Designing an antibody Fv against a glutathione S-transferase N-terminal domain-containing protein

Target sequence: MSDPAITLYRLQACPFCERVVRKLDAYDLDYRSRFVEPLHSKRNVVKRVSGKRTVPAIVDENTGVTMTESANIVQYLDATYGEGS

Starting Fv, with its heavy (H:) and light (L:) chains each numbered sequentially: VH: EVKLQQSGAELARPGTSVKLSCKASGYTFDFDTIQWIKQRPGQGLEWIGAVSLNTGKARFSQKFKGKATLTADKSSSTAYMQLSSLSSEDSAVYFCARLDIKVQGGVLLSKLYWGQGTSVTVSA VL: DIVMTQSQKFMSTSIGDRVSITCKASQNGAYHYAWYQQKPGQSPKLLIYSDNKRHTGVPDRFIGSESGTDFTLTISNMQSEDLADYFCQQWYRIRLAFGAGTKLELK

Folding the sequences together gives this model.
Amino acid sequence: MSDPAITLYRLQACPFCERVVRKLDAYDLDYRSRFVEPLHSKRNVVKRVSGKRTVPAIVDENTGVTMTESANIVQYLDATYGEGS
Amino acid sequence: EVKLQQSGAELARPGTSVKLSCKASGYTFDFDTIQWIKQRPGQGLEWIGAVSLNTGKARFSQKFKGKATLTADKSSSTAYMQLSSLSSEDSAVYFCARLDIKVQGGVLLSKLYWGQGTSVTVSA
Amino acid sequence: DIVMTQSQKFMSTSIGDRVSITCKASQNGAYHYAWYQQKPGQSPKLLIYSDNKRHTGVPDRFIGSESGTDFTLTISNMQSEDLADYFCQQWYRIRLAFGAGTKLELK
Repeated sequence: MSDPAITLYRLQACPFCERVVRKLDAYDLDYRSRFVEPLHSKRNVVKRVSGKRTVPAIVDENTGVTMTESANIVQYLDATYGEGS
Repeated sequence: EVKLQQSGAELARPGTSVKLSCKASGYTFDFDTIQWIKQRPGQGLEWIGAVSLNTGKARFSQKFKGKATLTADKSSSTAYMQLSSLSSEDSAVYFCARLDIKVQGGVLLSKLYWGQGTSVTVSA
Repeated sequence: DIVMTQSQKFMSTSIGDRVSITCKASQNGAYHYAWYQQKPGQSPKLLIYSDNKRHTGVPDRFIGSESGTDFTLTISNMQSEDLADYFCQQWYRIRLAFGAGTKLELK
């Protein structure tokens, strides 16, 4: 079993994160969730990866893309993996 | 500013292999992916595949599966392409390139930044 | 699976002319269309990205446009330094696709 090419940095019960999860599931994409610290100031891993402590954040190693903001991530997933292909 | 420096020209005999390199320097993100592109003289550009500098995982166009092998050395920020079983059809310039993708104002922006190219000549 | 077709391999033109180079995609894809200029012995240089945005330092005479699957690069006042090969490119489902190229020549 190889590691998924896609990593989603997220919080439990986060509606913005769930929008991204629904897209990943809809496209049947293999991904790993990494849950961040609830306290914003302690989110050092996602800060190192994306430059921001916000979630959701995605890393897609298929493309080399790192992206924040759920609306941007959804648009990226639609354009890259969606049926508009 | 990210620069891609490719290895020097190769002269090879049919049936042999060559290994080309593409070193990324300057500021690079941990998850950069290096694209490889073939151009025969007077011809268009053909995408070969891509390799992650972070993980070494590679993707290939169907045409180049079995012809090209892509690897990466994360510590040196260098991508490699090996071409096997060389024939005259493999004589070309081979470019590496970095694909930069962003979303801005709801629009996907993509840009390729190219290395200088490596000439491979296959002759008897 | 996407094919990018540049139907004219060569175009003859004169200094000062308006020149349009066309590229047709076999299907609608993502919004990652670009145009590159390539001179002999050089790597391609980005001119237009995201359909119609000029890359930094590209003169205003280079205009990108699109209509469905038809993509056009227009040079509104052709200069001698614009004599080159021009390639269209699309990013499509994690794959790159290129047109075969159009070479601008003087009449």

All structures and effects described here come from computer modelling, and binding has not been measured.

1. Problem: What does N to H at position H:54 do to the starting design, our first template? Solution: Predicted binding is essentially unchanged, and the template stays. In CDR-H2, H:N54 hydrogen-bonds to target E61, whereas histidine rests against it. H:F31 loses touch with E61, while H:V103 picks up target Q75. The hydrogen bond appears replaceable.

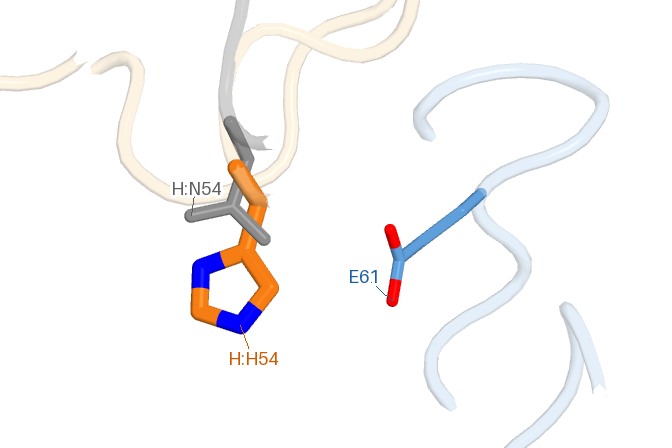
N to H at H:54 beside target E61, with the old side chain gray, the new one orange and target residues blue, as in all close-ups. The close-ups each come from a single predicted structure, whose polar contacts are dashed; the discussion ignores those that don't recur across predictions.

2. Problem: How does F to D at position H:31 affect binding? Solution: Predicted affinity is far lower. H:F31, in CDR-H1, lies against target V49, V59 and E61, but the mutant cannot be placed reliably on the target. A small, charged aspartate is probably a poor partner for two valines and a glutamate.

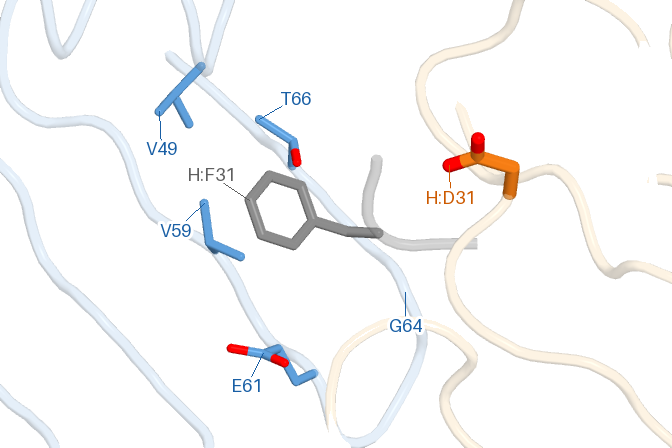
F to D at H:31, overlaid on the template's pose, with target V49, V59 and E61.

3. Problem: Suppose F to L at position H:31, N to L at H:54 and V to L at H:103 are combined? Solution: The modelled interface deteriorates sharply, leaving no dependable binding arrangement. In the template, H:F31 covers target V49, V59 and E61, H:N54 bonds to E61, and H:V103 in CDR-H3 meets target M67 and N72. Three contact sites change at once, so no single leucine can be blamed.

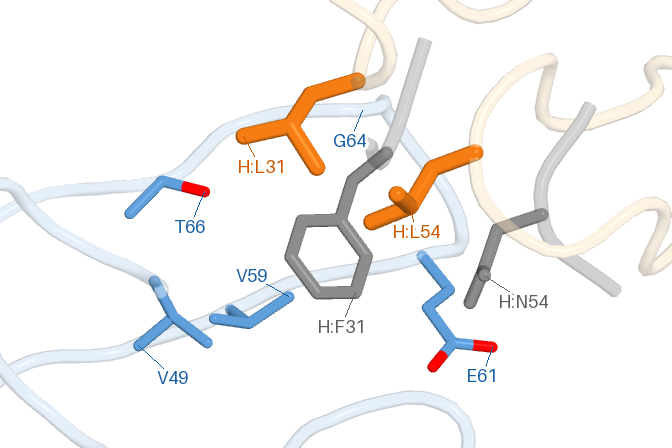
F to L at H:31 and N to L at H:54, with target V49, V59 and E61.

4. Problem: What follows from W to L at position L:91? Solution: The modelled interface improves, and this mutant becomes the template. The CDR-L3 tryptophan leans on target T63, while leucine makes no lasting target contact. Contacts alone do not explain the gain, though a smaller side chain may let neighboring loops settle more comfortably.

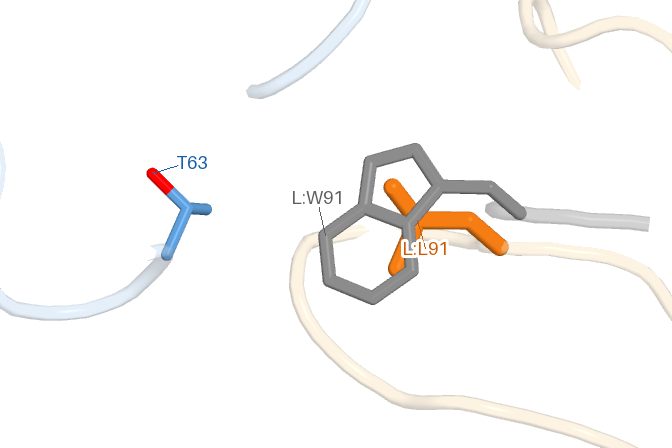
W to L at L:91, with target T63.

5. Problem: With L:L91 in place, what does N to H at position H:54 do? Solution: The modelled interaction is about as strong as before, so the template keeps asparagine. Histidine again trades a hydrogen bond with target E61 for simple contact, and the two seem to serve about equally here.

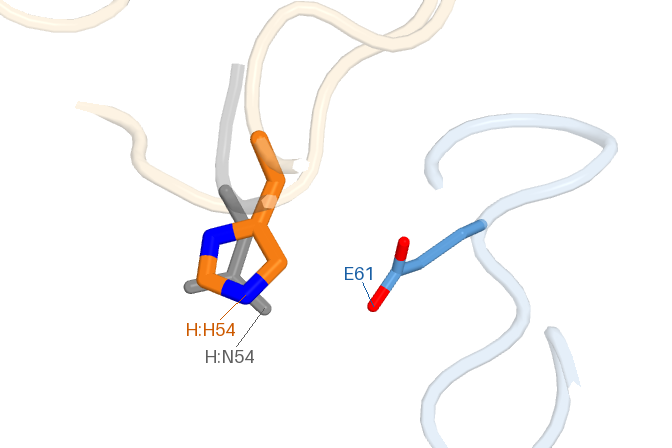
N to H at H:54, with target E61.

6. Problem: What is the effect of R to W at position L:93? Solution: Predicted binding is greatly reduced. L:R93, in CDR-L3, lies along target Y81 and hydrogen-bonds to the backbone of G82; with tryptophan, the Fv's placement becomes uncertain. A rigid ring probably cannot reproduce arginine's flexible reach and polar tip near the target's acidic tail.

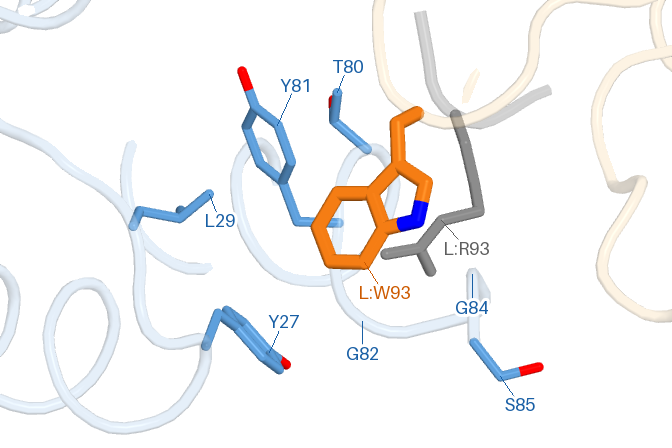
R to W at L:93, with target residues including T80, Y81 and G82.

7. Problem: How do F to M at position H:31, D to E at H:32 and S to I at H:52 fare together? Solution: The modelled interaction gets much weaker, with no trustworthy pose. Originally, H:F31 covers target V49 and V59, H:D32 grazes target G64, and H:S52 hydrogen-bonds to target E61. Losing the aromatic ring or the serine hydroxyl could each be costly, but their effects cannot be separated.

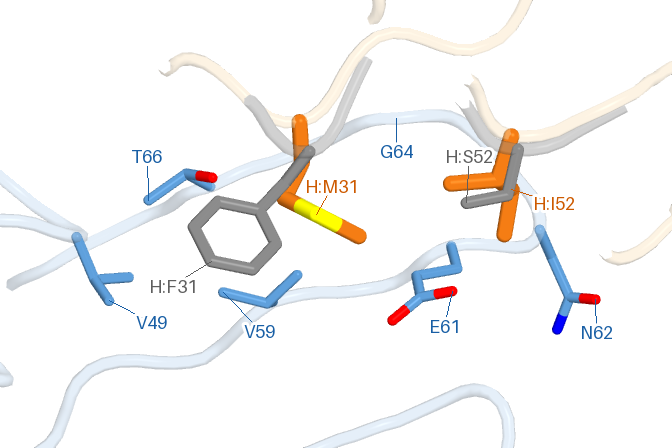
F to M at H:31 and S to I at H:52, overlaid on the template's pose, with target V49, V59 and E61.

8. Problem: What comes of D to E at position H:30, D to Q at H:32 and K to R at H:57? Solution: Predicted affinity is higher, and all three enter the template. The contacts hardly change: H:30 still has no steady partner, H:32 still brushes target G64, and arginine bonds to the backbone of target D3 as lysine does. One fewer negative charge facing an acidic target might help, but no substitution can be credited alone.

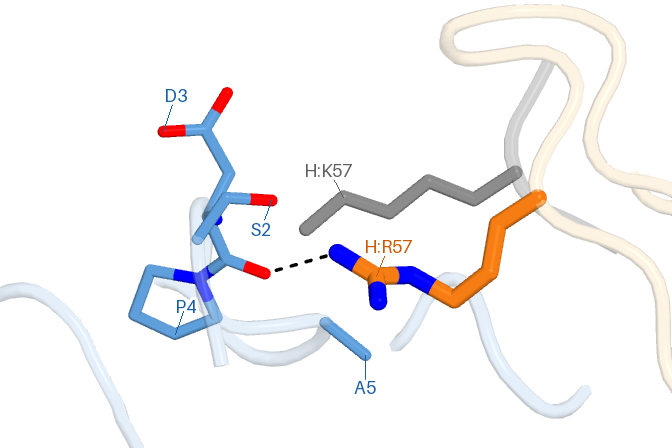
K to R at H:57, with target S2, D3, P4 and A5.

9. Problem: What happens with G to Y at position H:106? Solution: This substitution is expected to hurt. The backbone of H:G106 in CDR-H3 hydrogen-bonds to target Q75, which tyrosine only skims. Glycine can adopt backbone angles that other residues resist, and the loop may need that freedom to make the bond.

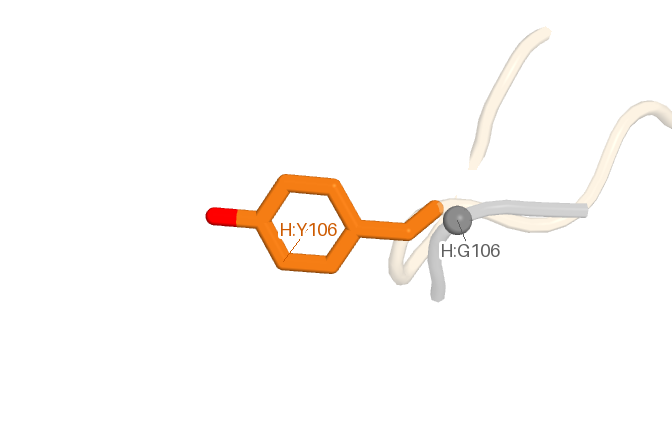
G to Y at H:106, with no target residue near enough to be drawn.

10. Problem: How does the template respond to F to T at position H:31? Solution: The modelled interaction gets weaker. Threonine keeps target V59 but loses V49, and new contacts of L:Y31 with target T80 and L:I94 with target T63 do not compensate. Spanning both valines seems to take a large hydrophobic side chain.

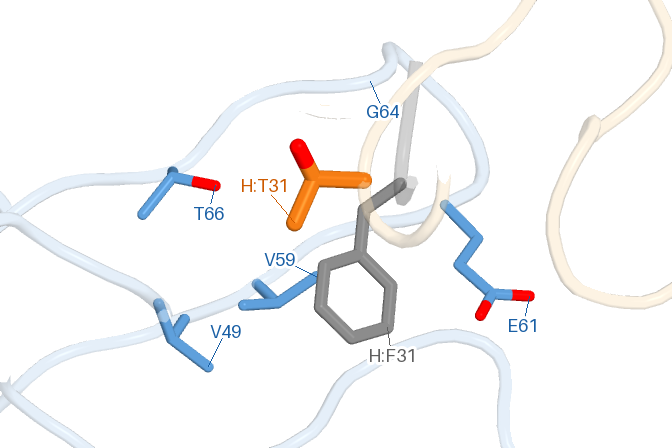
F to T at H:31, with target residues including V49 and V59.

11. Problem: Does A to Y at position L:30 make a difference? Solution: Predicted binding is about the same, and alanine stays. In CDR-L1, alanine lightly touches target A79, whereas tyrosine lies against G84 in the target's tail. There is apparently room for a ring, but contact with this probably flexible tail adds little.

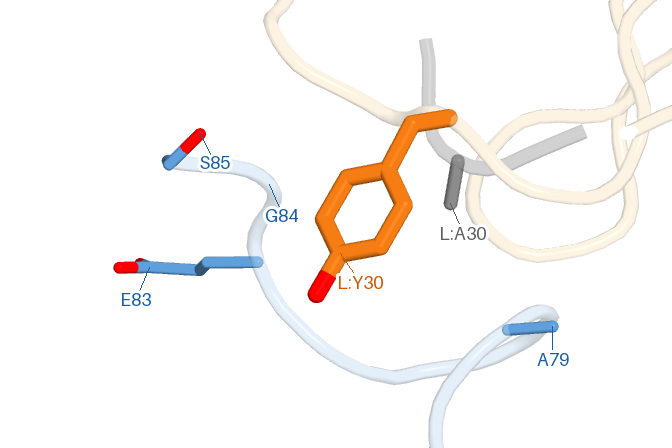
A to Y at L:30, with target A79, E83, G84 and S85.

12. Problem: What results from F to L at position H:31, I to V at H:101 and I to F at L:94? Solution: The modelled interface deteriorates badly. H:L31 holds target V59 but misses V49, and H:V101 keeps target V65 but gives up T63 and Y76. L:F94 adds T63 to its contacts with target N62 and Y81, and H:T33 gains target G64, while L:R93 loses a bond to the Y81 backbone. Thinner hydrophobic coverage is a plausible cause, though no substitution is isolated.

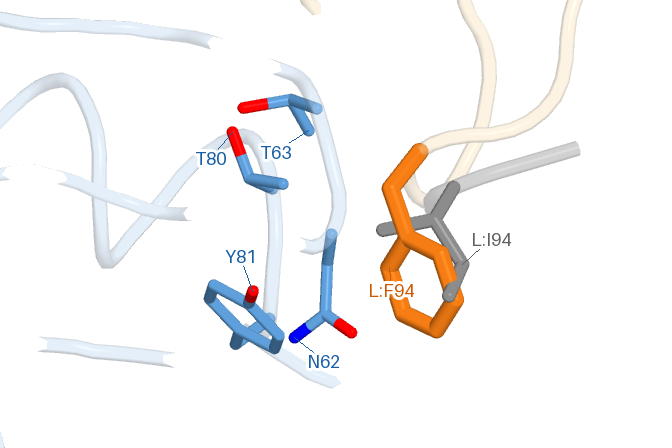
I to F at L:94, with target N62, T63, T80 and Y81.

13. Problem: What does R to I at position H:57 change? Solution: Predicted affinity holds roughly level, and the template retains arginine. Isoleucine exchanges the hydrogen bond to the target D3 backbone for contact with A5, while L:I94 gains target T63. This edge of the site seems to accept either polar or nonpolar contact.

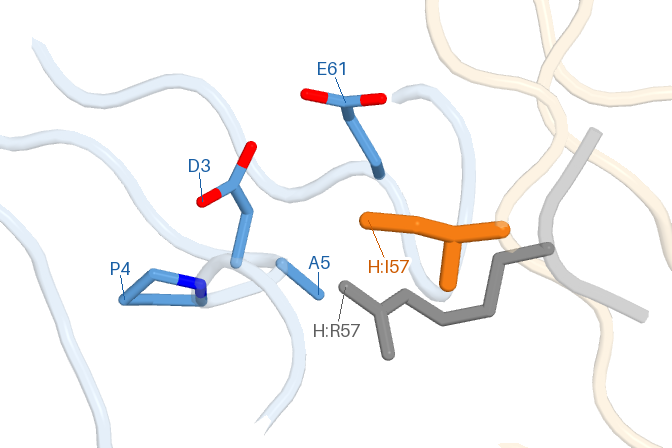
R to I at H:57, with target D3, P4, A5 and E61.

14. Problem: Taken together, what do Q to Y at position H:32, S to D at H:52 and G to N at H:106 do? Solution: Predicted binding is much reduced, and the Fv sits differently. The faint contact at H:32 moves from target G64 to V65, H:52 bonds to the target T66 backbone instead of E61, and H:106 loses its bond to target Q75. Repulsion between H:D52 and E61 could contribute, as could losing glycine, but neither is tested alone.

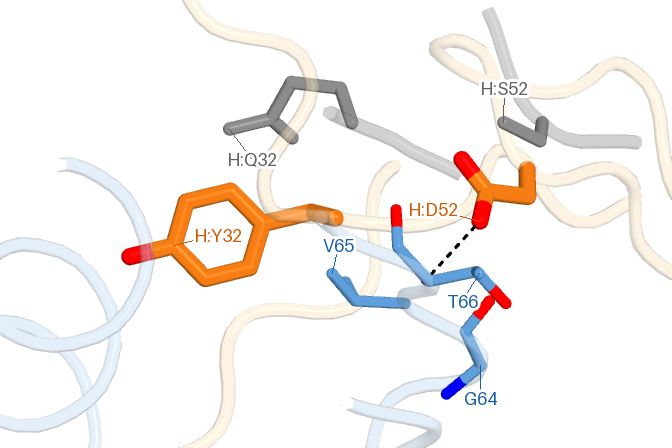
S to D at H:52 and Q to Y at H:32, with the template overlaid on the mutant's pose, beside target G64, V65 and T66.

15. Problem: What is the outcome of N to D at position H:54? Solution: Predicted binding is practically unchanged, and the substitution is not kept. Asparagine touches and hydrogen-bonds to target E61, while aspartate puts a like charge near it. The contacts do not explain this tolerance; solvent exposure might soften the repulsion.

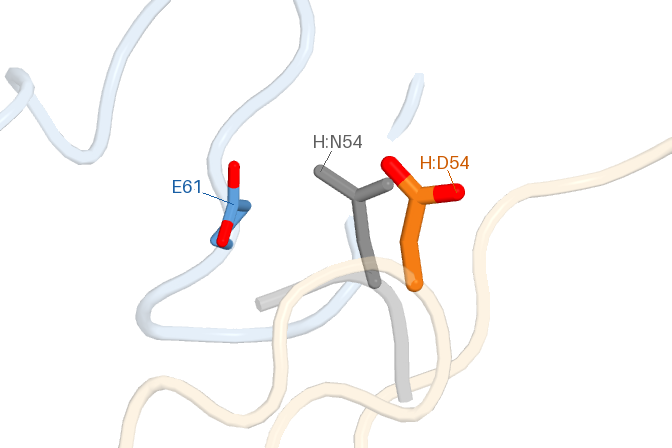
N to D at H:54, with target E61.

16. Problem: Now that the template carries H:E30, H:Q32 and H:R57, what does N to H at position H:54 do? Solution: It is expected to help, and the mutant becomes the template. Histidine gives up asparagine's bond and contact with target E61 and finds no steady partner, so contacts do not account for the gain. Since the same substitution is neutral in mutants 1 and 5, its value may depend on the surrounding residues.

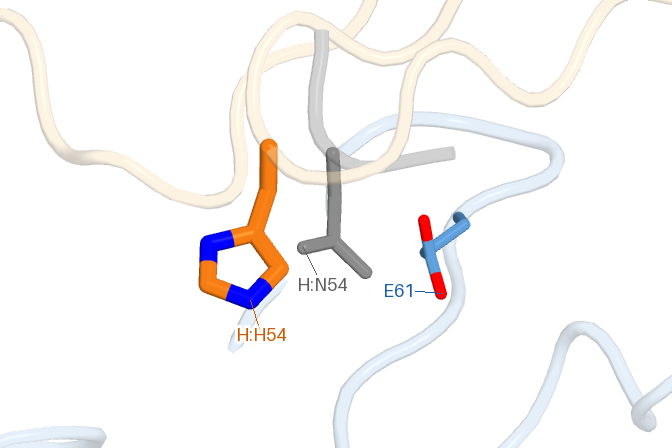
N to H at H:54, with target E61.

17. Problem: How does T to S at position H:33 play out? Solution: The modelled interaction gets far weaker. Both residues touch target T63, but only threonine hydrogen-bonds to the backbone of target E61. H:L108 also loses target Q75, and L:N28 loses target S85. Serine still has a hydroxyl, so threonine's methyl group probably helps hold that group in bonding position.

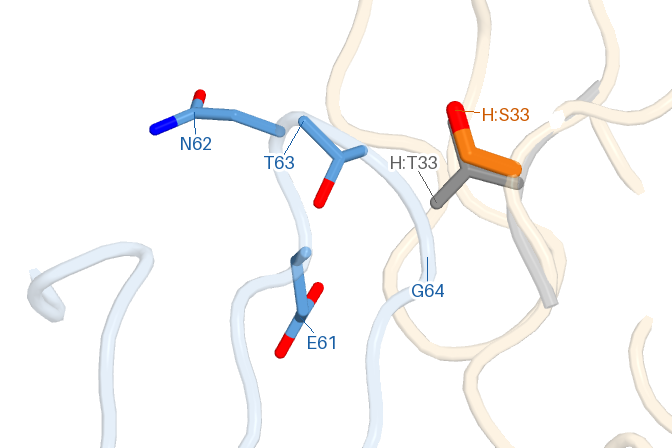
T to S at H:33, with target E61, N62, T63 and G64.

18. Problem: What about A to D at position L:30? Solution: Predicted affinity is much lower. Alanine now sits against target A79, which aspartate scarcely reaches. H:R57 loses a bond to the target P4 backbone, although L:R93 gains contact with target Y81. Because tyrosine is tolerated in mutant 11, charge is a likelier cause than size, particularly near target D78.

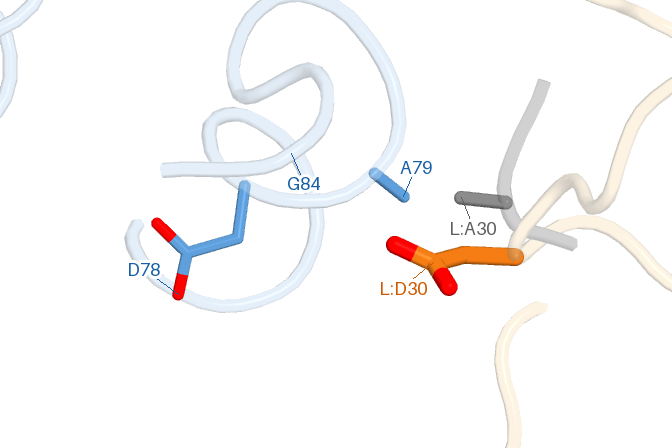
A to D at L:30, with target D78, A79 and G84.

The best design is mutant 16, whose predicted binding is greatly improved over the start and whose interface is modelled with confidence. It carries D to E at H:30, D to Q at H:32, N to H at H:54, K to R at H:57 and W to L at L:91.

Final sequence: VH: EVKLQQSGAELARPGTSVKLSCKASGYTFEFQTIQWIKQRPGQGLEWIGAVSLHTGRARFSQKFKGKATLTADKSSSTAYMQLSSLSSEDSAVYFCARLDIKVQGGVLLSKLYWGQGTSVTVSA VL: DIVMTQSQKFMSTSIGDRVSITCKASQNGAYHYAWYQQKPGQSPKLLIYSDNKRHTGVPDRFIGSESGTDFTLTISNMQSEDLADYFCQQLYRIRLAFGAGTKLELK

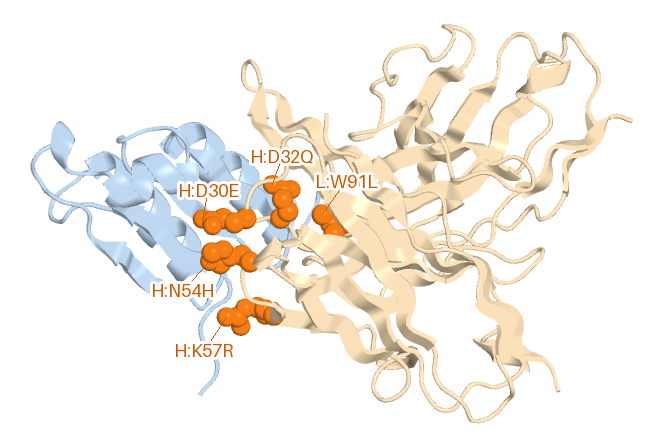
The final complex, with the target pale blue, the binder pale orange and side chains that differ from the start as orange spheres.

What, then, does this target want? The predictions favor a large aromatic residue at H:31 across target V49 and V59, and small hydroxyl-bearing residues around target E61: H:T33 for its backbone, with H:S52 and H:T55 also bonding to it. In CDR-H3, hydrophobic H:I101, H:V103 and H:L108 cover target V65, M67 and the helix from N72 to A79, while glycine at H:106 bonds to Q75. On the light chain, the models favor an uncharged residue at L:30, leucine over tryptophan at L:91, and arginine at L:93. In the final model, L:R93 forms a salt bridge with target E83, H:E30 forms another with target R48, and L:I94 lies against target N62, T63 and Y81.

H:54 and H:57 appear more forgiving. The predictions argue against small or charged residues at H:31, serine at H:33, a bulky ring at H:106 or L:93, and a negative charge at L:30.